# Fitting an antibody to a phytocyanin domain

A tryptophan in a helix, flanked by charged and aromatic residues, marks the binding site on our target, the phytocyanin domain of early nodulin-like protein 7 from Arabidopsis thaliana. All structures and binding effects here are computed predictions, not measurements.

Target sequence: RDFKVGDEFGWRVPLQNDSAVYSHWASSNRFHIGDSLSFVYDKDSVMEVDKWGFYHCNGSDPITAFDNGNSTFDLDRPGLFYFISGSNQHCTSGQRLIVEVMH

Starting antibody Fv: VH: QVQLVQSGAEVKKPGSSVKVSCKASGGSIRNLDISWVRQAPGQGLEYLGWIDIYRDRAKYNEKFKGRVTITADKSTSTAYMELSSLRSEDTAVYYCARDSDDDDFFNYFDYWGQGTMVTVSS VL: DVVMTQSPLSLPVTLGQPASISCRSSQSLLDSNGNTYLYWFQQRPGQSPRRLIYKVSNRASGVPDRFSGSGSGTDFTLKISRVEAEDVGVYYCMQTIQQSPTFGQGTKLEIK

This is the structural model for those sequences.
């Protein structure tokens, strides 16, 4: 199954009153190996990063990075996947996502 | 309960290599990230590198680039650290360590293996 | 390459008295998220290291409340309010502001 991250809200800086929008979105879905995530955005980016990069909002050494406005990541293994905006300010404002893929 | 069990002590000659294993068991398996840290006798702690077992992706302390290789076998939840071109200065206890799964923070080195003594002498 | 400098390197202390260990980093450990990535570890004689404190002041699970951490920026302190015999060992500070952690030289706590 392909999931659009954030649904109609898409991938952007969260609203001030909903800084946890992506963690809420992730918790309302169940992810399995073979699913995919689609990030839809304007004038931004998305990066898959390791745990250090996620918690530091640092995209200097990403696993995979896109800035093409519509980016898809395959969930091809179990465990945690970490995603951030490549903008440090956007990431620290809550534009980041953890997805747990079930075994 | 999280456990990290390492392979036994090794005695090696200069110029050879050593491969230490670290088997993880118990606790959450959301991440199987294993780090390697060494301690020369009477000395402090020195980070070697890290592996994400699920991605089979390793990162290294630049100081050890070219001499350390960290690999994994995800079917047995085991990480391996191989150090090549051994010198007497590489005599140390080698530890593996694992982070906690705390969602809010990256918590380093919450669980440690028992250590593996590697002695390099001629 | 963040250098972590501890003082003192040797700390003899009388049982029941307080102990204080200083750690200084060569650059700020505060990131843009407002988090400070400073950790303390204890290594008892003949044992593996044990994490005591994460993110400056948070005690790890099972760590007695006589241990406390404080500091900011580049200057940090580990305090033991009343030293017990089991506290003998070496204490290390560590940073993770960079991907490769670095440790202080260690402070050896001894009962005098």
């Amino acid at each position: 199954r392909d999931f659009k991250v954030g649904d109609e809200f898409g991938w952007r800086v969260p609203l001030q009153n909903d800084s946890a929008v992506y963690s809420h979105w992730a918790s309302s879905n169940r992810f399995h190996i073979g699913d995919s995530l689609s990030f839809v955005y304007d004038k931004d980016s998305v990066m898959e990063v390791d745990k250090w990069g996620f918690y530091h909002c640092n995209g200097s050494d990403p696993i995979t990075a896109f800035d093409n406005g519509n980016s898809t990541f395959d969930l091809d293994r179990p465990g945690l996947f970490y995603f951030i905006s490549g903008s440090n300010q956007h990431c620290t404002s809550g534009q980041r996502l953890i997805v747990e893929v079930m075994h | 309960q999280v456990q990290l069990v390492q392979s036994g002590a090794e005695v090696k000659k200069p110029g050879s290599s050593v491969k230490v294993s670290c088997k993880a068991s118990g606790g959450s398996i959301r991440n199987l990230d294993i780090s390697w840290v060494r301690q020369a006798p009477g000395q402090g702690l020195e980070y070697l590198g890290w592996i994400d077992i699920y991605r089979d992706r390793a990162k290294y302390n630049e100081k050890f680039k070219g001499r350390v290789t960290i690999t994994a076998d995800k079917s047995t939840s085991t990480a391996y650290m191989e150090l090549s071109s051994l010198r007497s200065e590489d005599t140390a206890v080698y530890y593996c360590a694992r982070d906690s799964d705390d969602d809010d923070f990256f918590n380093y080195f919450d669980y440690w293996g028992q250590g593996t003594m590697v002695t390099v002498s001629s | 390459d963040v250098v972590m400098t501890q003082s003192p390197l040797s700390l003899p202390v009388t049982l029941g008295q307080p102990a204080s260990i200083s750690c200084r980093s060569s650059q700020s450990l505060l990131d843009s998220n407002g988090n400070t990535y400073l950790y303390w570890f204890q290594q008892r004689p003949g044992q593996s290291p044990r994490r005591l404190i994460y993110k400056v002041s948070n005690r790890a699970s099972g760590v007695p409340d006589r241990f406390s951490g404080s500091g900011s920026g580049t200057d940090f302190t580990l305090k033991i309010s009343r030293v017990e015999a089991e506290d003998v060992g070496v204490y290390y500070c560590m940073q993770t502001i960079q991907q490769s952690p670095t440790f202080g030289q260690g402070t050896k706590l001894e009962i005098k």

HC and LC mark the binder's heavy and light chains, each numbered sequentially rather than by an antibody scheme. Every variant is made from the running best and compared with it.

## 1. HC D102F and D103F

Both aspartates sit in CDR-H3 and only graze target Tyr55. Swapping in phenylalanines is predicted to leave an about equally good binder, so the starting design stays. HC Phe102 and Phe103 merely brush target Tyr55 and Ile98, respectively, probably burying too little surface to matter.

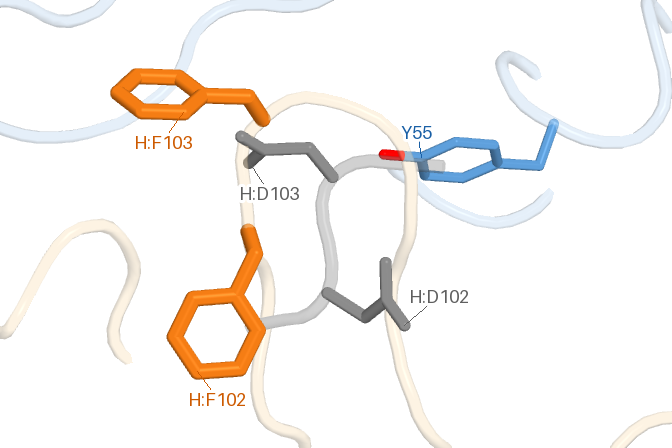
HC D102F and D103F near target Tyr55, with old side chains gray, new ones orange and target residues blue. Dashes in these pictures mark polar contacts in a single prediction; some don't hold up in repeat predictions, and the text doesn't count them.

## 2. HC W50L and F105I

HC Trp50 in CDR-H2 rests against target Asp50, while HC Phe105 in CDR-H3 skims target Tyr55. The thing to know about this pair is that it leaves the predicted interaction about the same. HC Leu50 loses contact and HC Ile105 settles against target Tyr55, possibly an even trade. Neither is kept.

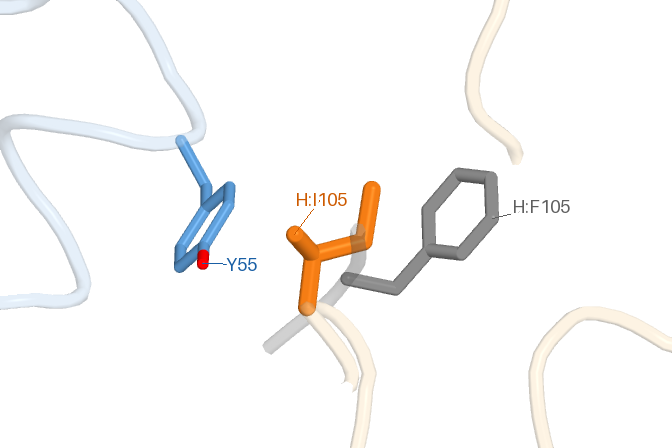
HC F105I near target Tyr55.

## 3. HC R30H, N31I, W50K and Y54L

In CDR-H1, HC Arg30 makes a backbone-to-backbone hydrogen bond with target Leu80 and a salt bridge with Glu100, while HC Asn31 hydrogen-bonds to target Tyr82. In CDR-H2, HC Trp50 meets target Asp50, and HC Tyr54 grazes the target's Arg77 loop.

If you make these substitutions, predicted binding goes down sharply. HC Lys50 pairs with target Asp50, but the bonds to Leu80, Glu100 and Tyr82 vanish, which likely outweighs the gain.

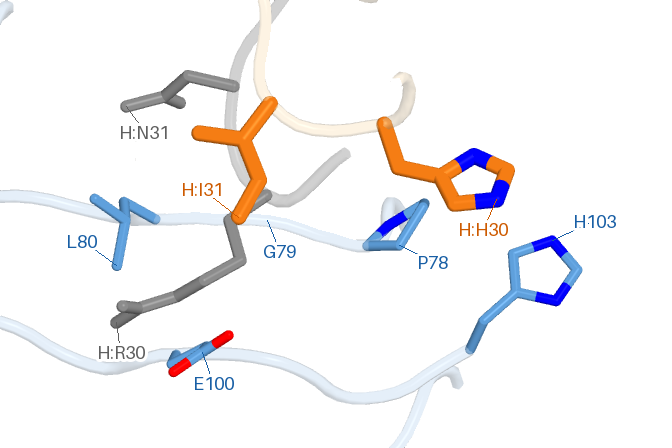
HC R30H and N31I near target Pro78, Leu80, Glu100 and His103, with the old binder overlaid on the new pose.

## 4. HC N31R and LC Q98K

HC Asn31 contacts target Leu80 and Tyr82, and the backbone of LC Gln98 in CDR-L3 hydrogen-bonds to target Trp52. This variant is modelled to bind about as tightly as the running best and is set aside. The bonds to target Tyr82 and Trp52 survive, and new contacts elsewhere may offset placing HC Arg31 near the target's positive Lys51.

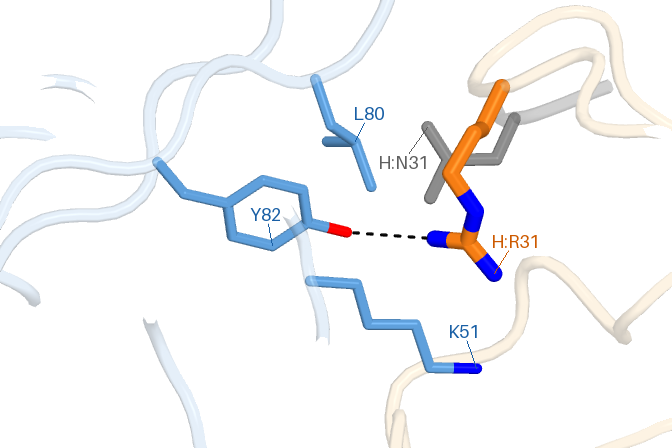
HC N31R near target Lys51, Leu80 and Tyr82.

## 5. HC N31D and D33Y

HC Asn31 bonds to target Tyr82, while its CDR-H1 neighbor HC Asp33 hardly reaches target Lys51. Swapping in this pair yields a stronger predicted binder, which becomes the running best.

HC Asp31 keeps its hydrogen bond. HC Tyr33 lies against target Asp50 and Lys51 and bonds to the latter's backbone. Tyrosine's longer reach plausibly supplies both packing and a polar contact, though neither substitution is tested alone.

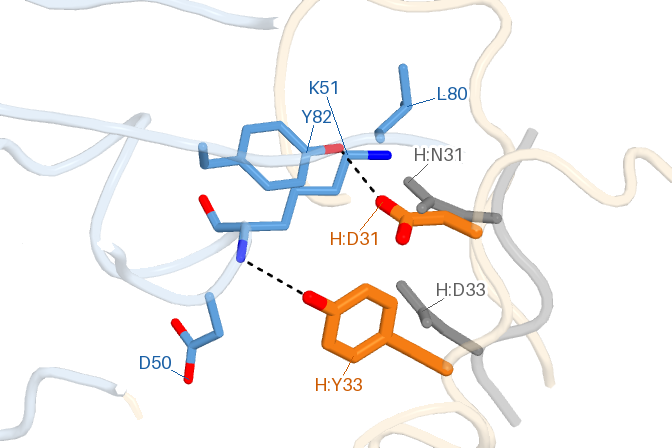
HC N31D and D33Y near target Asp50, Lys51, Leu80 and Tyr82.

## 6. HC D31R, Y33W and D101P, with LC N33F

HC Asp31 and Tyr33 bond to target Tyr82 and Lys51, and HC Asp101 in CDR-H3 grazes that lysine. LC Asn33 in CDR-L1 bonds to the backbone of target Tyr55. This set greatly weakens the predicted interaction. No reliable pose emerges, so contacts cannot explain the loss.

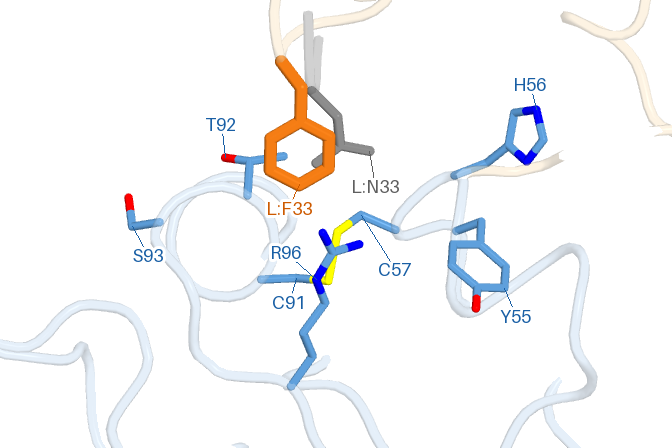
LC N33F with target Tyr55, His56 and Thr92.

## 7. HC D31I and D104Y, with LC N33Y and I97N

HC Asp31 bonds to target Tyr82, and both HC Asp104 in CDR-H3 and LC Asn33 contact target Tyr55. LC Ile97 in CDR-L3 brushes target Trp52 and His56. If you replace all four, predicted binding falls steeply. The pose is again uncertain, so lost hydrogen bonds are only a possible cause.

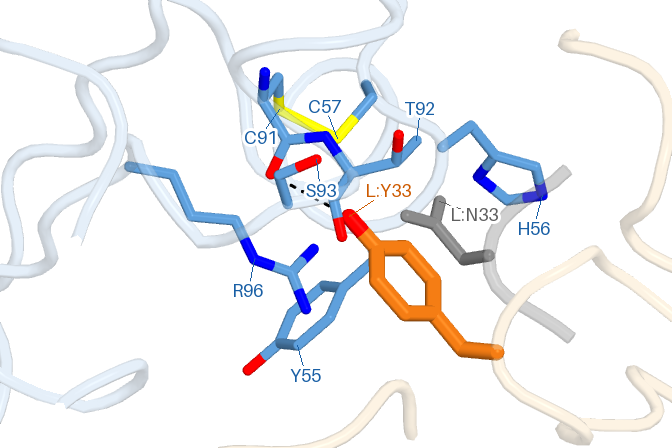
LC N33Y with target Tyr55, His56 and Thr92.

## 8. HC D31Y, R55L and F106L, with LC S32A

HC Asp31 bonds to target Tyr82, and HC Arg55 in CDR-H2 pairs with target Glu48. HC Phe106 in CDR-H3 covers target Lys51 and Trp52, and LC Ser32 in CDR-L1 bonds to target Asn88.

The modelled complex binds far less tightly than the running best. Both leucines still pack, but the salt bridge and hydrogen bonds disappear, as does HC Arg30's backbone bond. Packing apparently cannot replace these polar links.

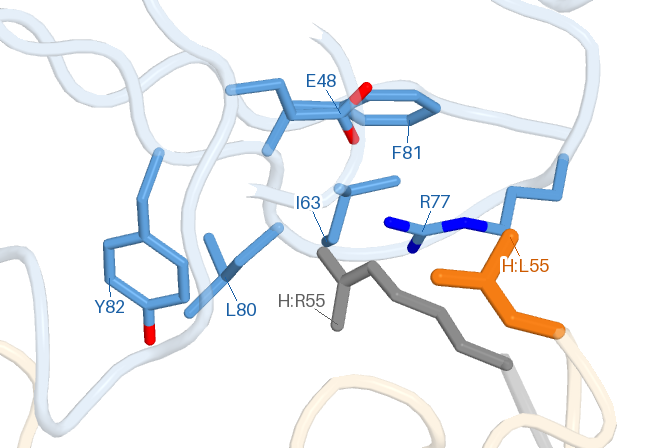
HC R55L near target Glu48, Ile63 and Arg77.

## 9. HC D31S and F105D

HC Asp31 contacts target Leu80 and Tyr82, and HC Phe105 leans on target Tyr55. Swapping in this pair leaves predicted binding about level, and it is not kept. HC Ser31 retains target Leu80 without the Tyr82 bond, while HC Asp105 still meets target Tyr55. That hydrogen bond therefore seems dispensable here.

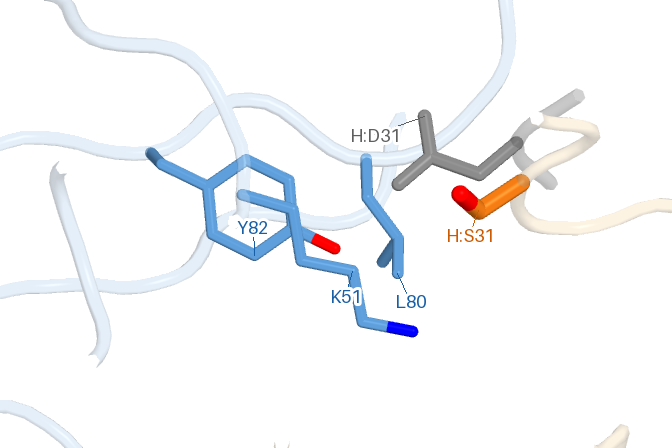
HC D31S near target Lys51, Leu80 and Tyr82.

## 10. HC D31R and LC Q98K

HC Asp31 sits against target Leu80 and Tyr82, while LC Gln98 now only skims target Trp52. The thing to know here is that the predicted interaction weakens greatly.

HC Arg31 pairs with target Glu100, and HC Arg30 loses its hold on target Leu80. The same new residues are tolerated in variant 4, so context seems to matter: with HC Tyr33 present, arginine may fit only by shifting the loop.

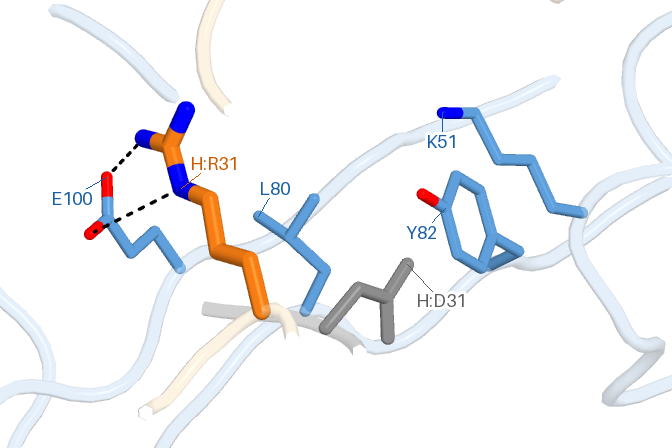
HC D31R near target Lys51, Leu80, Tyr82 and Glu100.

## 11. HC I29E, K59R and F106G, with LC Q99R

HC Ile29 in CDR-H1 touches target His103, and HC Lys59 in CDR-H2 pairs with target Asp50 and Asp61. HC Phe106 and LC Gln99, the latter in CDR-L3, both meet target Trp52. If you make these substitutions, predicted binding goes up slightly, giving a new running best.

LC Arg99 keeps the tryptophan contact and adds a salt bridge to target Asp50, while HC Arg59 holds target Asp61. Arginines suit this acidic patch and may just outweigh the packing lost at HC positions 29 and 106.

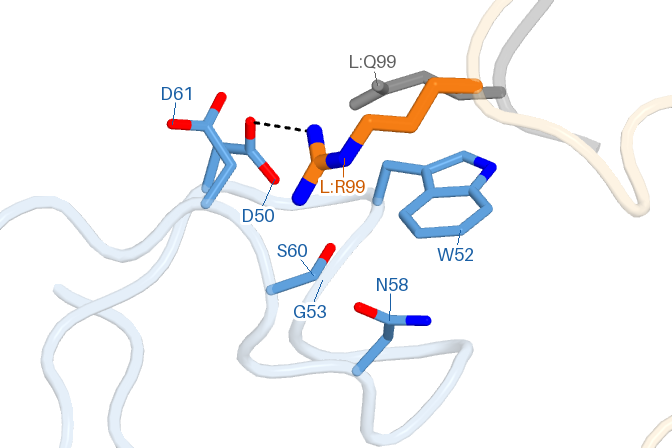
LC Q99R near target Asp50, Trp52 and Asp61.

## 12. HC D104Y and LC A60D

HC Asp104 rests on target Tyr55, whereas LC Ala60 in CDR-L2 has no lasting contact. This variant is predicted to bind less tightly than the running best. HC Tyr104 engages target Tyr55 and Leu80, but HC Asp31 and Tyr33 lose packing, perhaps the greater cost. LC Asp60 stays off the target.

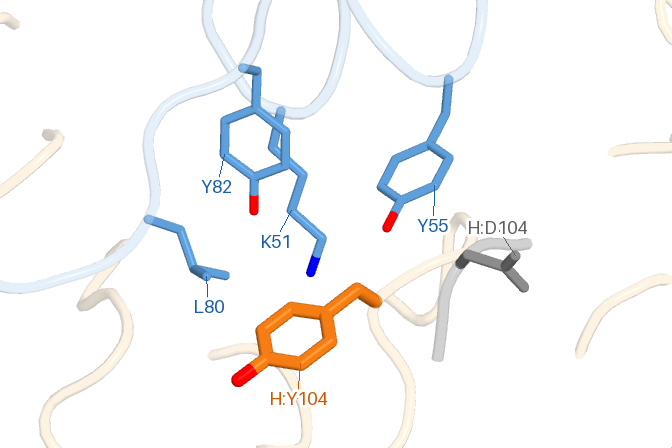
HC D104Y near target Lys51, Tyr55, Leu80 and Tyr82.

## 13. HC D104Y, with LC D31N, A60D and Q98L

The previous pair returns alongside substitutions at LC Asp31 in CDR-L1, which grazes target Tyr55 and His56, and LC Gln98, which grazes target Trp52. Swapping in all four leaves a slightly weaker predicted binder. LC Asn31 bonds to target His56's backbone, and LC Leu98's backbone bonds to target Trp52. Losing the salt bridge from HC Asp99 to target Lys51 may outweigh these gains.

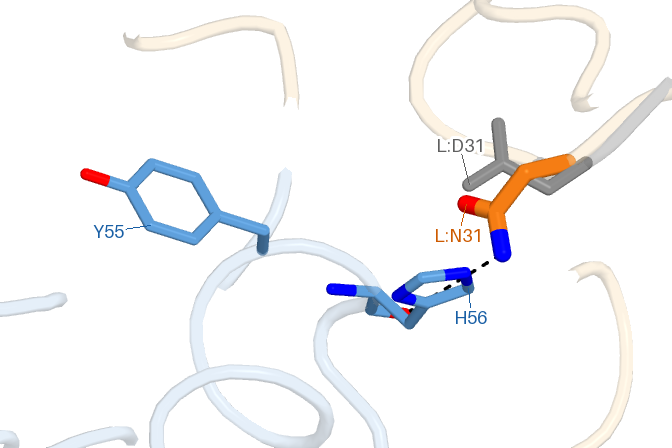
LC D31N near target Tyr55 and His56.

## 14. HC D104Y, G106P and N107Q, with LC Q98K

HC Asp104 touches target Tyr55, HC Gly106 and Asn107 in the same loop have no stable partner, and LC Gln98 skims target Trp52. This set leaves the predicted interaction essentially alone and is dropped. HC Tyr104 and Pro106 engage target Tyr55, perhaps balancing the lost bond from HC Tyr33 to target Lys51.

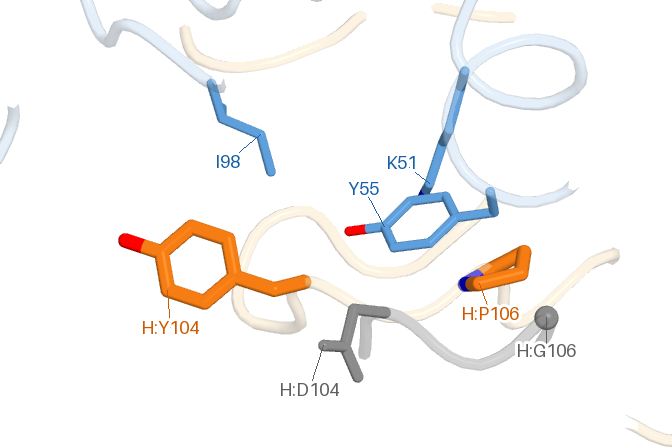
HC D104Y and G106P near target Lys51, Tyr55 and Ile98.

## 15. HC D104Y and LC Q98L

HC Asp104 lies on target Tyr55, and LC Gln98 brushes target Trp52. If you make just these substitutions, predicted binding stays put, as does the running best. LC Leu98 gains a backbone bond to the tryptophan, while HC Tyr104 makes little contact and HC Arg30 loses its salt bridge. Gains and losses likely cancel.

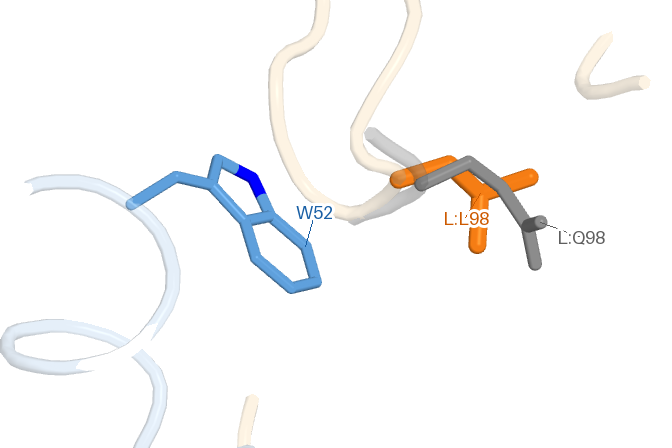
LC Q98L near target Trp52.

## 16. HC D104Y, N107T and D110A, with LC D31N

In CDR-H3, HC Asp104 meets target Tyr55, while HC Asn107 and Asp110 make no lasting contact. LC Asp31 skims target Tyr55 and His56. The modelled complex binds more tightly than the running best and replaces it.

None of the new residues makes a firm contact, so contacts do not explain the gain. Removing three negative charges might ease the approach to the target's acidic patch or alter loop shape.

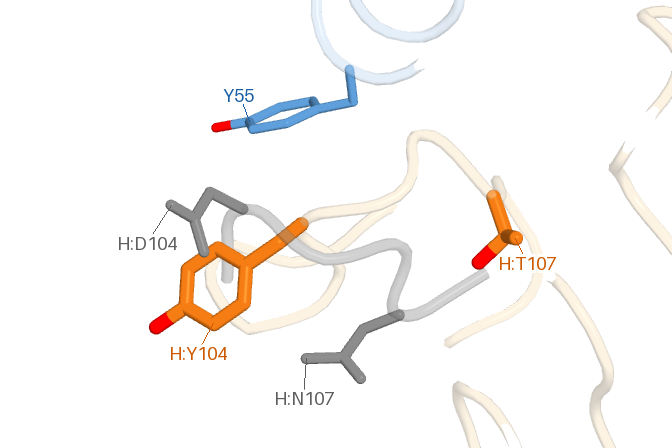
HC D104Y and N107T near target Tyr55.

## 17. HC R57Y, R59K and D101P, with LC N33F

HC Arg57 in CDR-H2 pairs with target Asp50 and Asp61, sharing the latter with HC Arg59. HC Asp101 has no stable contact, and LC Asn33 bonds to target Tyr55's backbone.

Swapping in this set leaves a far weaker predicted binder. HC Lys59 keeps its salt bridge, but HC Tyr57 forms none, and LC Phe33 trades the hydrogen bond for packing. HC Arg30's backbone bond also breaks. These polar losses probably act together.

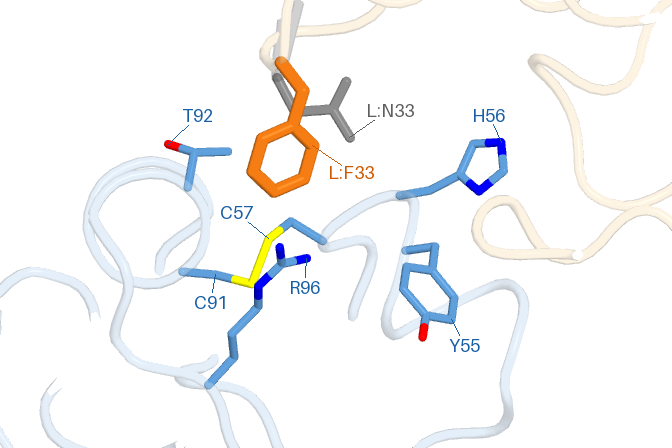
LC N33F near target Tyr55, Cys57, Thr92 and Arg96.

## What the predictions favor

Variant 16 is the overall best, predicted to bind far better than the start. It combines the substitutions of variants 5, 11 and 16.

Final sequence: VH: QVQLVQSGAEVKKPGSSVKVSCKASGGSERDLYISWVRQAPGQGLEYLGWIDIYRDRARYNEKFKGRVTITADKSTSTAYMELSSLRSEDTAVYYCARDSDDDYFGTYFAYWGQGTMVTVSS VL: DVVMTQSPLSLPVTLGQPASISCRSSQSLLNSNGNTYLYWFQQRPGQSPRRLIYKVSNRASGVPDRFSGSGSGTDFTLKISRVEAEDVGVYYCMQTIQRSPTFGQGTKLEIK

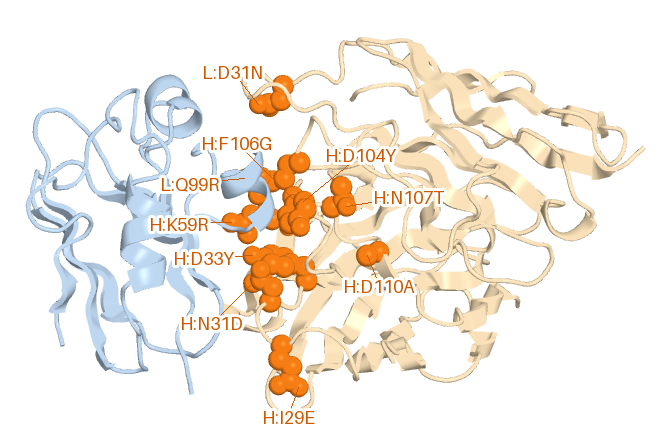
The final complex, with the target pale blue, the binder pale orange and side chains that differ from the start as orange spheres.

The predictions favor positive side chains facing target Glu48, Asp50 and Asp61, supplied here by HC Arg55, Arg57 and Arg59 and LC Arg99. They also favor HC Arg30 against target Leu80 and Glu100: its backbone bond is missing in every large loss with a reliable pose.

Nearby, the preferred combination is a small polar residue at HC position 31 with HC Tyr33 across target Asp50 and Lys51, while HC Asp99 pairs with that lysine. LC Ser32, Asn33, Tyr37 and the Thr96 backbone provide hydrogen bonds around target Trp52, Tyr55, His56 and Asn88.

The predictions discourage bulky residues at HC position 31 once HC Tyr33 is present, aromatics at LC position 33, and uncharged replacements for HC Arg55 or Arg57, although each warning comes from combined substitutions. CDR-H3 positions 102 to 107 tolerate varied side chains, but extra contacts there do not reliably improve predicted binding.